User: The target is a ubiquitin-like domain-containing protein from lamiids.

Target sequence: MAAVARGRKMKIKVESLLSAEFYVEMKETQKVADLLKIIKRMWGDKDDYFCLYHSSAKMQSDKPLFEYNIRDGSVVKVALFVESP

Starting binder: GRVPIEELLEEAKNDEEGVEELMKLIAELKKAFGRGPKVMTAENVPEYKRKIDYKEVKDVIRRLRRLEKRVKKPVMKRLIKAIIKIFENRIKNQ

Computed backbone of the complex, before any changes:
């Protein structure tokens, strides 16, 4: 049975401590890696390393967005990594 | 080991020293670094080049270094150093 709705565009709010928030239009079937690429290009930073959270779950880059129940209006938070002493 | 800055900030908030000033300086940095387009798509990956107020960014970084010297707790110093490094790399990569 394949009654899965696909390809709907959704607007995701991206929040970050160190950057102004913005929105990304994506489909739920796209991967977290695709979202990461958009965010990296948004800042023009080539070497920044970060990961994404939705509802306290760390999002894995090889998974589709729907795995994390991301929907139109969902908020994704960016965590920038630094070295621990 | 690498740690998200947000976790360092949560730890620093328990210290409370200098956190208010740090948050004000972060807001000034974000403003000086500029905004990209409000909405982005995979097909519309930005051709927009961010307009950065480099003099203001460098000024706020200098003020962050002064704050780093004044705060006492190591977690605050680590957090401030990390933020400075991130923005210095962003400037360098422009």
């Amino acid at each position: 049975m394949a009654a899965v709705a696909r390809g709907r565009k959704m607007k995701i709010k991206v929040e970050s401590l160190l950057s102004a928030e913005f929105y990304v239009e994506m489909k739920e079937t796209q991967k977290v890696a695709d979202l990461l690429k958009i965010i990296k290009r948004m800042w023009g930073d080539k070497d920044d390393y970060f990961c994404l959270y939705h509802s306290s779950a760390k999002m894995q880059s090889d998974k589709p967005l729907f795995e994390y129940n991301i929907r139109d209006g969902s908020v994704v938070k960016v965590a920038l990594f630094v070295e621990s002493p | 080991g690498r740690v998200p800055i947000e976790e360092l900030l949560e730890e620093a908030k328990n210290d409370e020293e200098g956190v208010e000033e740090l948050m004000k300086l972060i807001a000034e940095l974000k403003k000086a670094f500029g905004r990209g387009p409000k909405v982005m798509t995979a097909e519309n990956v930005p051709e927009y080049k961010r307009k950065i107020d480099y003099k203001e960014v460098k000024d706020v970084i200098r003020r962050l270094r002064r704050l780093e010297k004044r705060v006492k707790k190591p977690v605050m110093k680590r957090l401030i150093k990390a933020i400075i490094k991130i923005f210095e790399n962003r400037i360098k990569n422009q």

Advisor: All structures and outcomes here are computed predictions, not experimental measurements.

User: Binder R35 rests on target A20, and E43 grazes target K9. Is the binder predicted to be weaker or stronger with R35F and E43D?

Advisor: Neither, so the start remains the reference. F35 spreads over target L18, S19 and A20, while D43 brushes E25. Lost contacts elsewhere may offset the ring's extra packing.

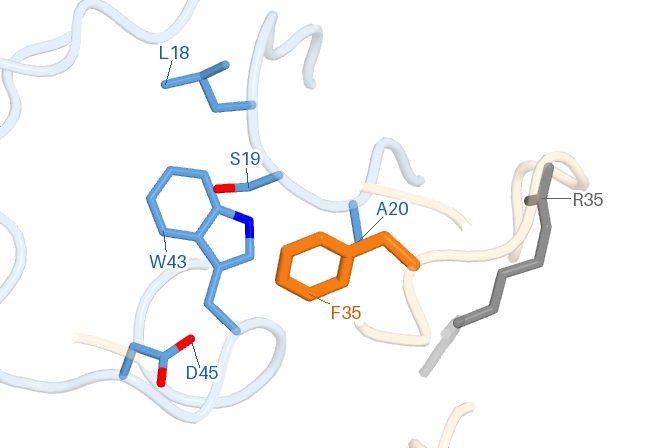
R35F near target L18, S19 and A20, with the old binder overlaid on the new pose (old side chain gray, new orange, target blue). These views use one predicted model apiece and draw its polar contacts as dashes; some don't hold up in repeat predictions, and the text doesn't count them.

User: Binder L9 touches target L17. R90 hydrogen-bonds to target L18 and S19 and forms a salt bridge with D45. Will L9K and R90Q strengthen modelled binding?

Advisor: No, they weaken it. K9 still meets target L17, but Q90 only skims W43. Losing arginine's polar links or placing a charge beside leucine could be responsible.

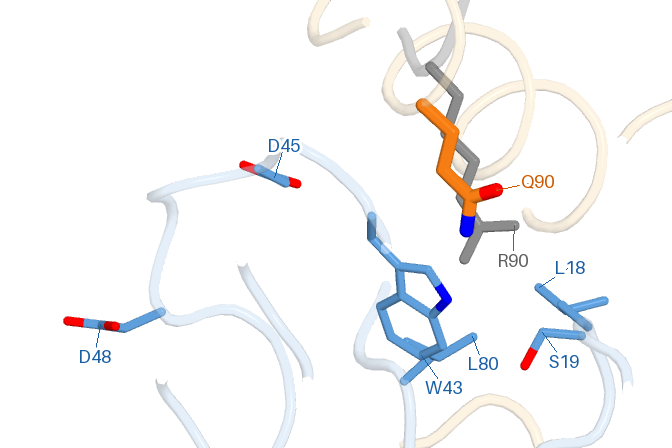
R90Q near target L18, S19 and D45.

User: Binder R35, V45 and R78 touch target A20, R41 and P85, respectively. Do R35K, V45I and R78D help or hurt?

Advisor: Neither, by prediction. I45 also reaches target I38, while K35 loosens from A20. D78 still touches P85, suggesting that charge matters little there.

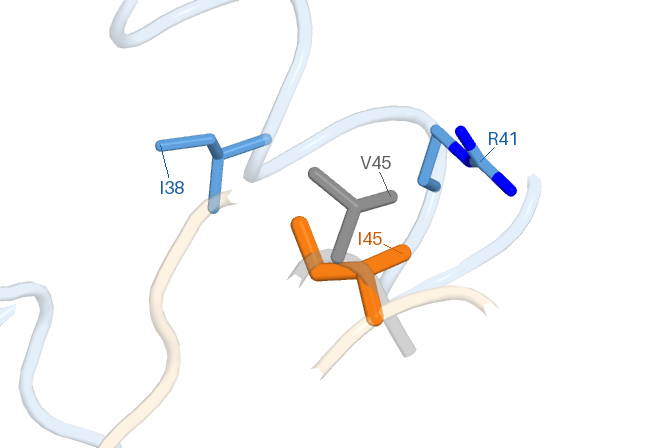
V45I beside target I38 and R41.

User: Binder M40 lies against target F22, I38 and M42, with backbone bonds to Y23 and E25. R78 touches target P85, and N93 grazes G44 and K46. Do M40Q, R78F and N93M improve predicted binding?

Advisor: No, it stays about the same. Q40 keeps methionine's contacts, perhaps through its similar length and flexibility. F78 covers target V82 through P85 and M93 meets G44, without net benefit.

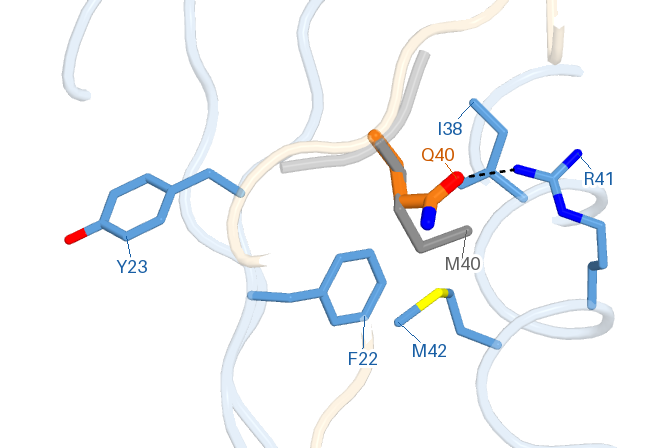
M40Q among target F22, I38 and M42.

User: Binder M23 skims target L17, A82 meets target V82, and F87 meets target L18. Following M23Q, A82V and F87H, how does the binder compare?

Advisor: It is expected to bind comparably. Q23 has no lasting contact, while binder V82 and H87 keep the same partners, so these positions seem tolerant.

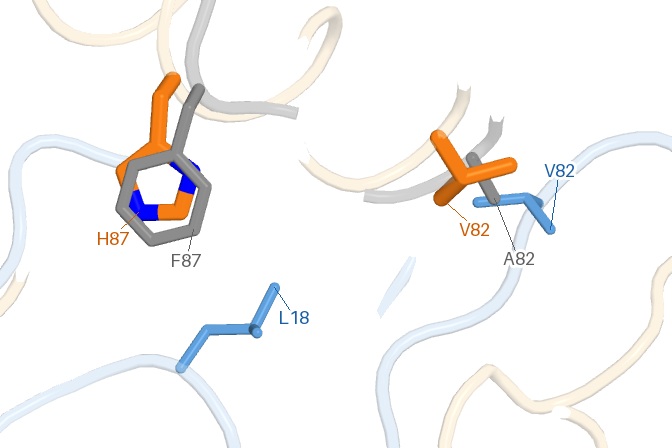
A82V and F87H beside target V82 and L18.

User: Binder I5 touches target V82 and bonds to L80's backbone, while E6 touches A79. Weaker or stronger with I5L and E6D?

Advisor: Neither, in the model. L5 keeps the backbone bond and trades target V82 for L17, L18 and L80, probably an even hydrophobic exchange. The shorter D6 just brushes L17.

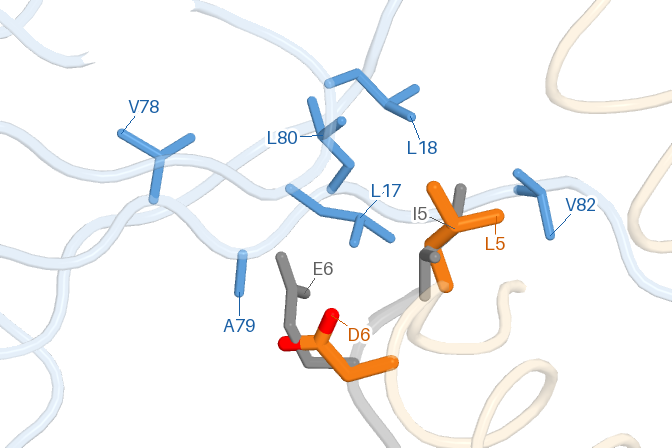
I5L and E6D near target L17, L18 and L80.

User: Binder I26 sits against target L18, R50 bonds to target M42's backbone, and R78 touches target P85. Will I26D, R50M and R78L tighten predicted binding?

Advisor: No, they loosen it. D26 shifts to target L17, M50 leans on W43 without the old bond, and L78 stays on P85. A carboxylate beside leucines is a plausible cause, though nothing isolates it.

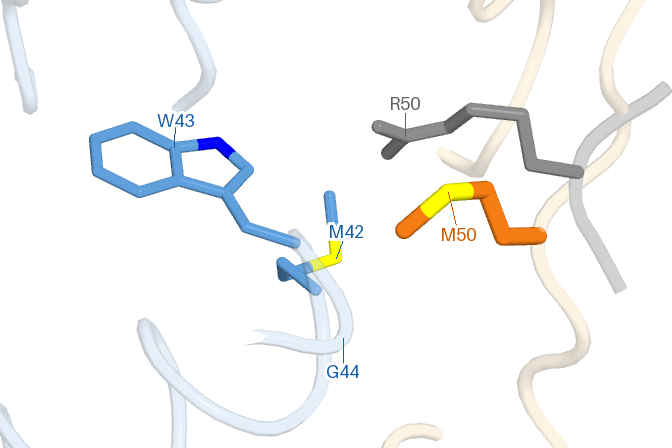
R50M near target M42 and W43.

User: Binder V3 pairs backbones with target V82, which L8 grazes, and R50 bonds to target M42. Do V3T, L8M and R50K help or hurt?

Advisor: Neither, as computed. T3 loses the pairing, and M8 and K50 have no persistent partners. New contacts elsewhere may compensate, but R50's bond appears dispensable.

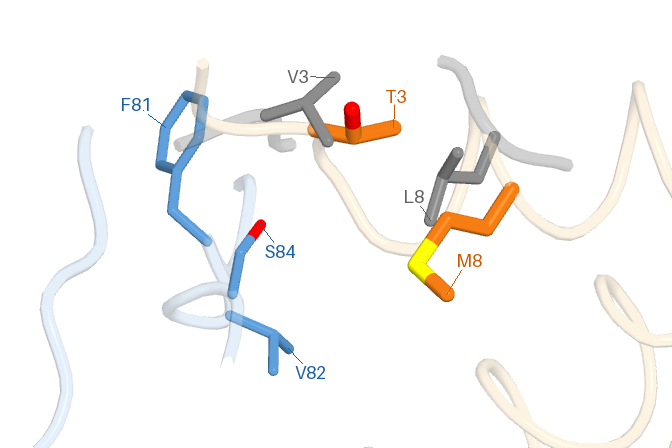
V3T and L8M near target F81, V82 and S84.

User: Binder P4 rests on target F81, and M40 on target F22, I38 and M42. Do P4A and M40I make it bind better?

Advisor: Yes, predicted binding rises greatly, and this candidate becomes the reference. A4 retains target F81. I40 keeps F22, M42 and the backbone bonds to Y23 and E25, but leaves I38. Branched isoleucine may steady the extended backbone, or alanine may relax the binder's short strand. The contacts alone don't explain so large a gain, especially as binder R90 loses hydrogen bonds.

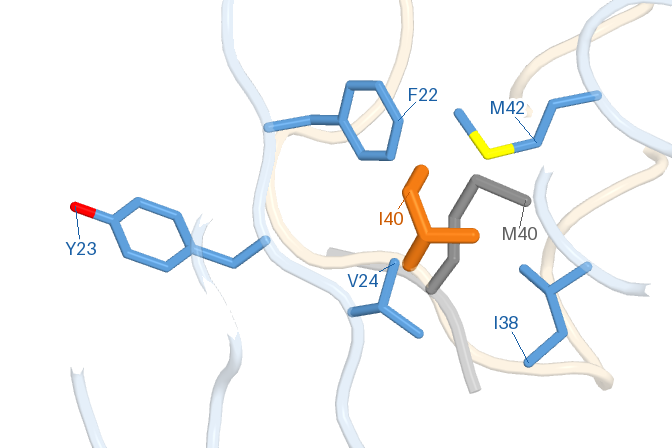
M40I beside target F22 and M42.

User: Binder I26 touches target L18, I40 touches target F22 and M42, and K49 skims target R41 and M42. How does the candidate with I26R, I40Y and K49P compare?

Advisor: It is predicted to bind far worse than the reference. R26 bonds to target L17's backbone, Y40 keeps isoleucine's partners, and P49 meets G44. Tyrosine may crowd its site, proline may distort its helix, and arginine brings charge to a greasy patch.

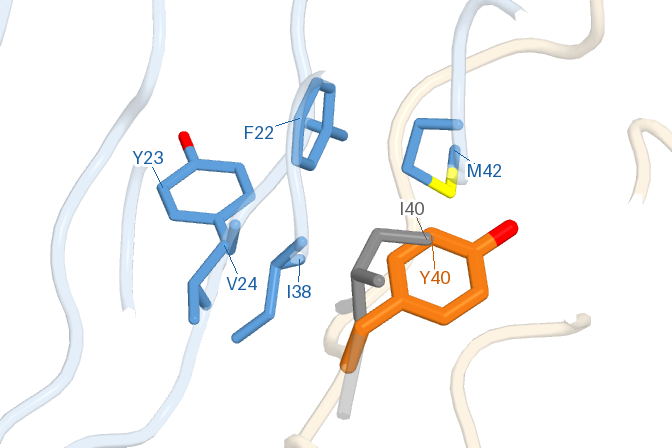
I40Y beside target F22 and M42.

User: Binder A4 meets target F81, V39 meets target K11, and N89 has no regular partner. Weaker or stronger with A4Y, V39L and N89M?

Advisor: Weaker, by prediction. Yet Y4 adds target A79, L39 adds Y23 and V24, and M89 reaches D45, K46 and Y49. The extra bulk may disturb the fit, since binder I5 loses target V82.

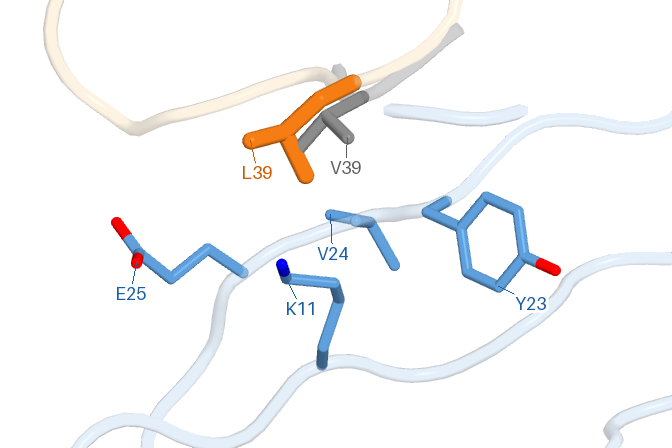
V39L near target K11, Y23 and V24.

User: Binder R2 touches target F81 and bonds to D48's backbone. K30 bonds to target L17 and covers L18 through A20, and P46 grazes R41. Will R2G, K30Q and P46W strengthen binding?

Advisor: No, the modelled binding is much weaker. Q30 keeps most contacts and W46 engages target R41, but G2 loses its hold and binder G1 lets go of target S84. A flexible glycine may fray this terminal strand, though the other mutations could contribute.

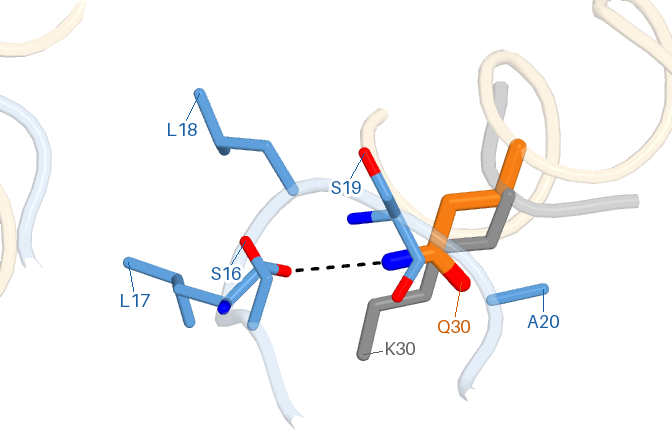
K30Q along target L17, L18 and S19.

User: Binder A42 hydrogen-bonds through its backbone to target R41, K49 skims target R41 and M42, and F87 touches target L18. Do A42E, K49R and F87I help or hurt?

Advisor: They are predicted to help, making this the new reference. E42 keeps the bond and adds target I38, while R49 lies against M42 and bonds to its backbone. I87 hardly reaches L18. A firmer grip on the target's helix is the likely explanation.

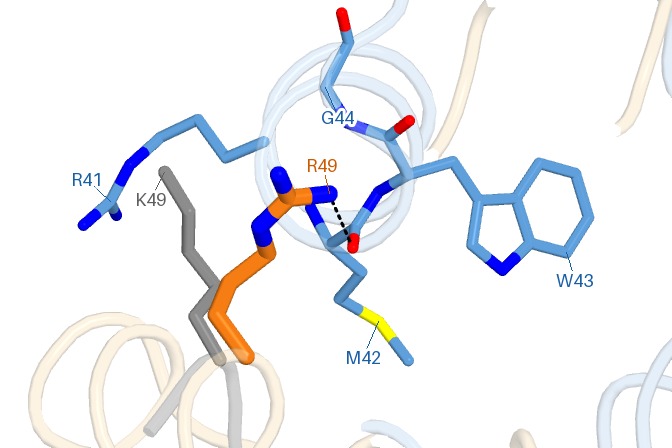
K49R beside target R41 and M42.

User: Binder I5 now contacts target L17, L18, L80 and V82, while K85 has no steady partner. Do I5L and K85E improve binding?

Advisor: No, the prediction is about level. L5 keeps all but target V82, and E85 only brushes Y49. Either hydrophobic shape seems to serve at position 5.

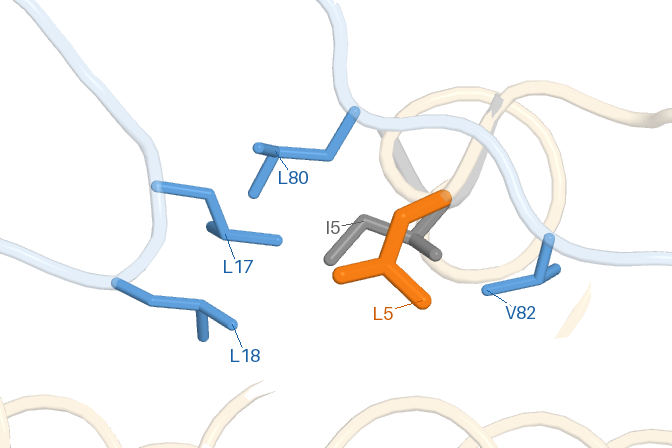
I5L among target L17, L18, L80 and V82.

User: Binder I87 barely reaches target L18. Following I5L and K85E together with I87F, how does it compare with the reference?

Advisor: Its computed binding is comparable. L5 packs as before, E85 is unengaged, and F87 regains target L18. Restoring phenylalanine changes little, suggesting the earlier gain owes more to A42E, K49R or both.

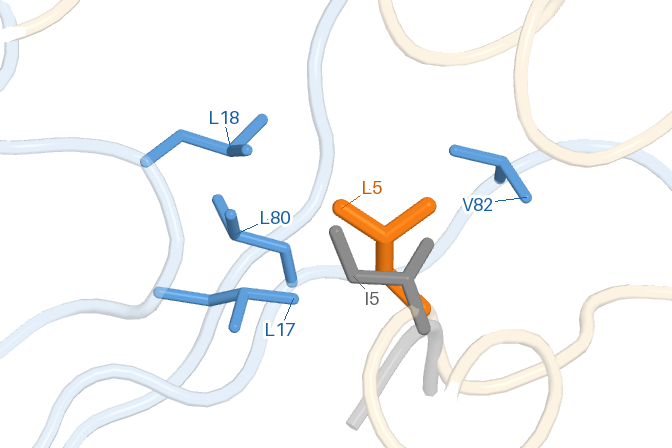
I5L near target L17, L18 and L80.

User: Binder K38 pairs backbones with target Y23. I40 pairs with target Y23 and E25 and touches F22, V24 and M42, while R78 grazes S84. Weaker or stronger with K38Y, I40N and R78L?

Advisor: Far weaker, in the model. Y38 moves to target K11 and E25, L78 touches P85, and N40 gives up both packing and pairing. Glutamine was tolerated earlier, so asparagine may be too short as well as polar, though K38Y could share the blame.

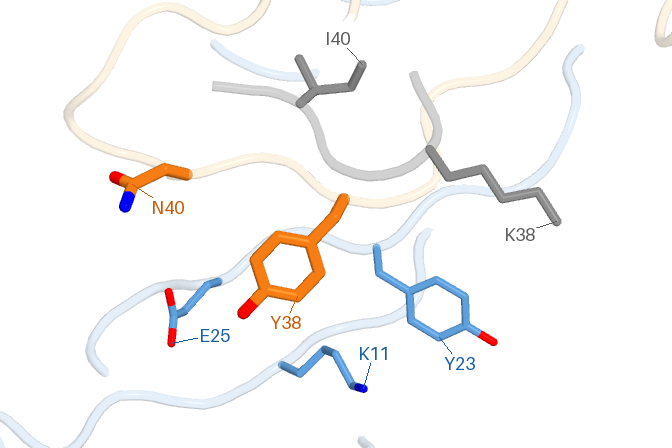
I40N and K38Y near target K11, Y23 and E25, with the old binder overlaid on the new pose.

User: Binder V3 pairs with target V82, V39 touches target K11, and K85 is unengaged. Will V3I, V39T and K85E strengthen predicted binding?

Advisor: No, it stays similar. I3 keeps the pairing and adds target S84, T39 adds Y23, and E85 skims Y49 and V82. Preserving the branched shapes at 3 and 39 probably preserves the fit.

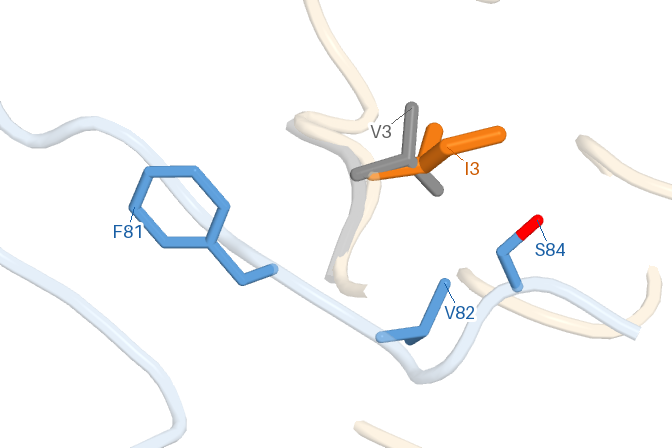
V3I beside target V82 and S84.

User: Which design is best overall, and what does this target want?

Advisor: The best carries P4A, M40I, A42E, K49R and F87I, and is predicted to bind far better than the start.

Final binder: GRVAIEELLEEAKNDEEGVEELMKLIAELKKAFGRGPKVITEENVPEYRRKIDYKEVKDVIRRLRRLEKRVKKPVMKRLIKAIIKIIENRIKNQ

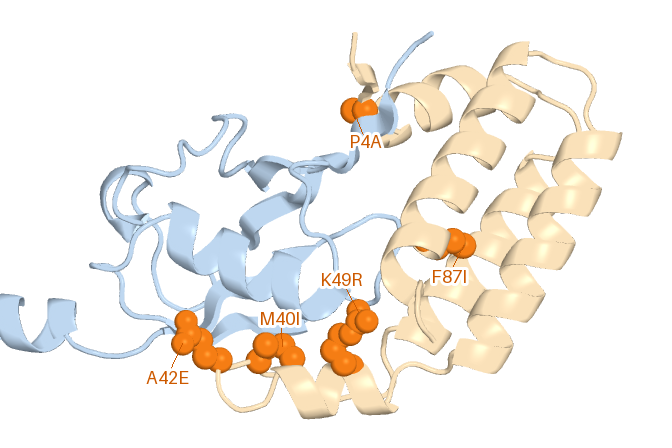
The final complex, with the target pale blue, the binder pale orange and the mutated side chains as orange spheres.

The predictions favor backbone pairing at two sites: binder G1, V3 and I5 along target L80 through S84, and binder K38 and I40 along target Y23 and E25. They favor arginine at binder position 2, a small residue at 4, and isoleucine at 40 against target F22, V24 and M42.

Target L17 and L18 suit hydrophobic partners at binder positions 5, 9, 26, 83 and 86, with K30 and R90 nearby at target S19. Binder E42, V45, Y48 and R49 hold the target's helix through packing and hydrogen bonds.

Candidates with charge at 9 or 26, glycine at 2, tyrosine at 4, tyrosine or asparagine at 40, proline at 49 or glutamine at 90 all fare worse in the predictions. Each includes other mutations, so these are cautions rather than isolated causes. Extra contacts alone do not reliably improve predicted binding.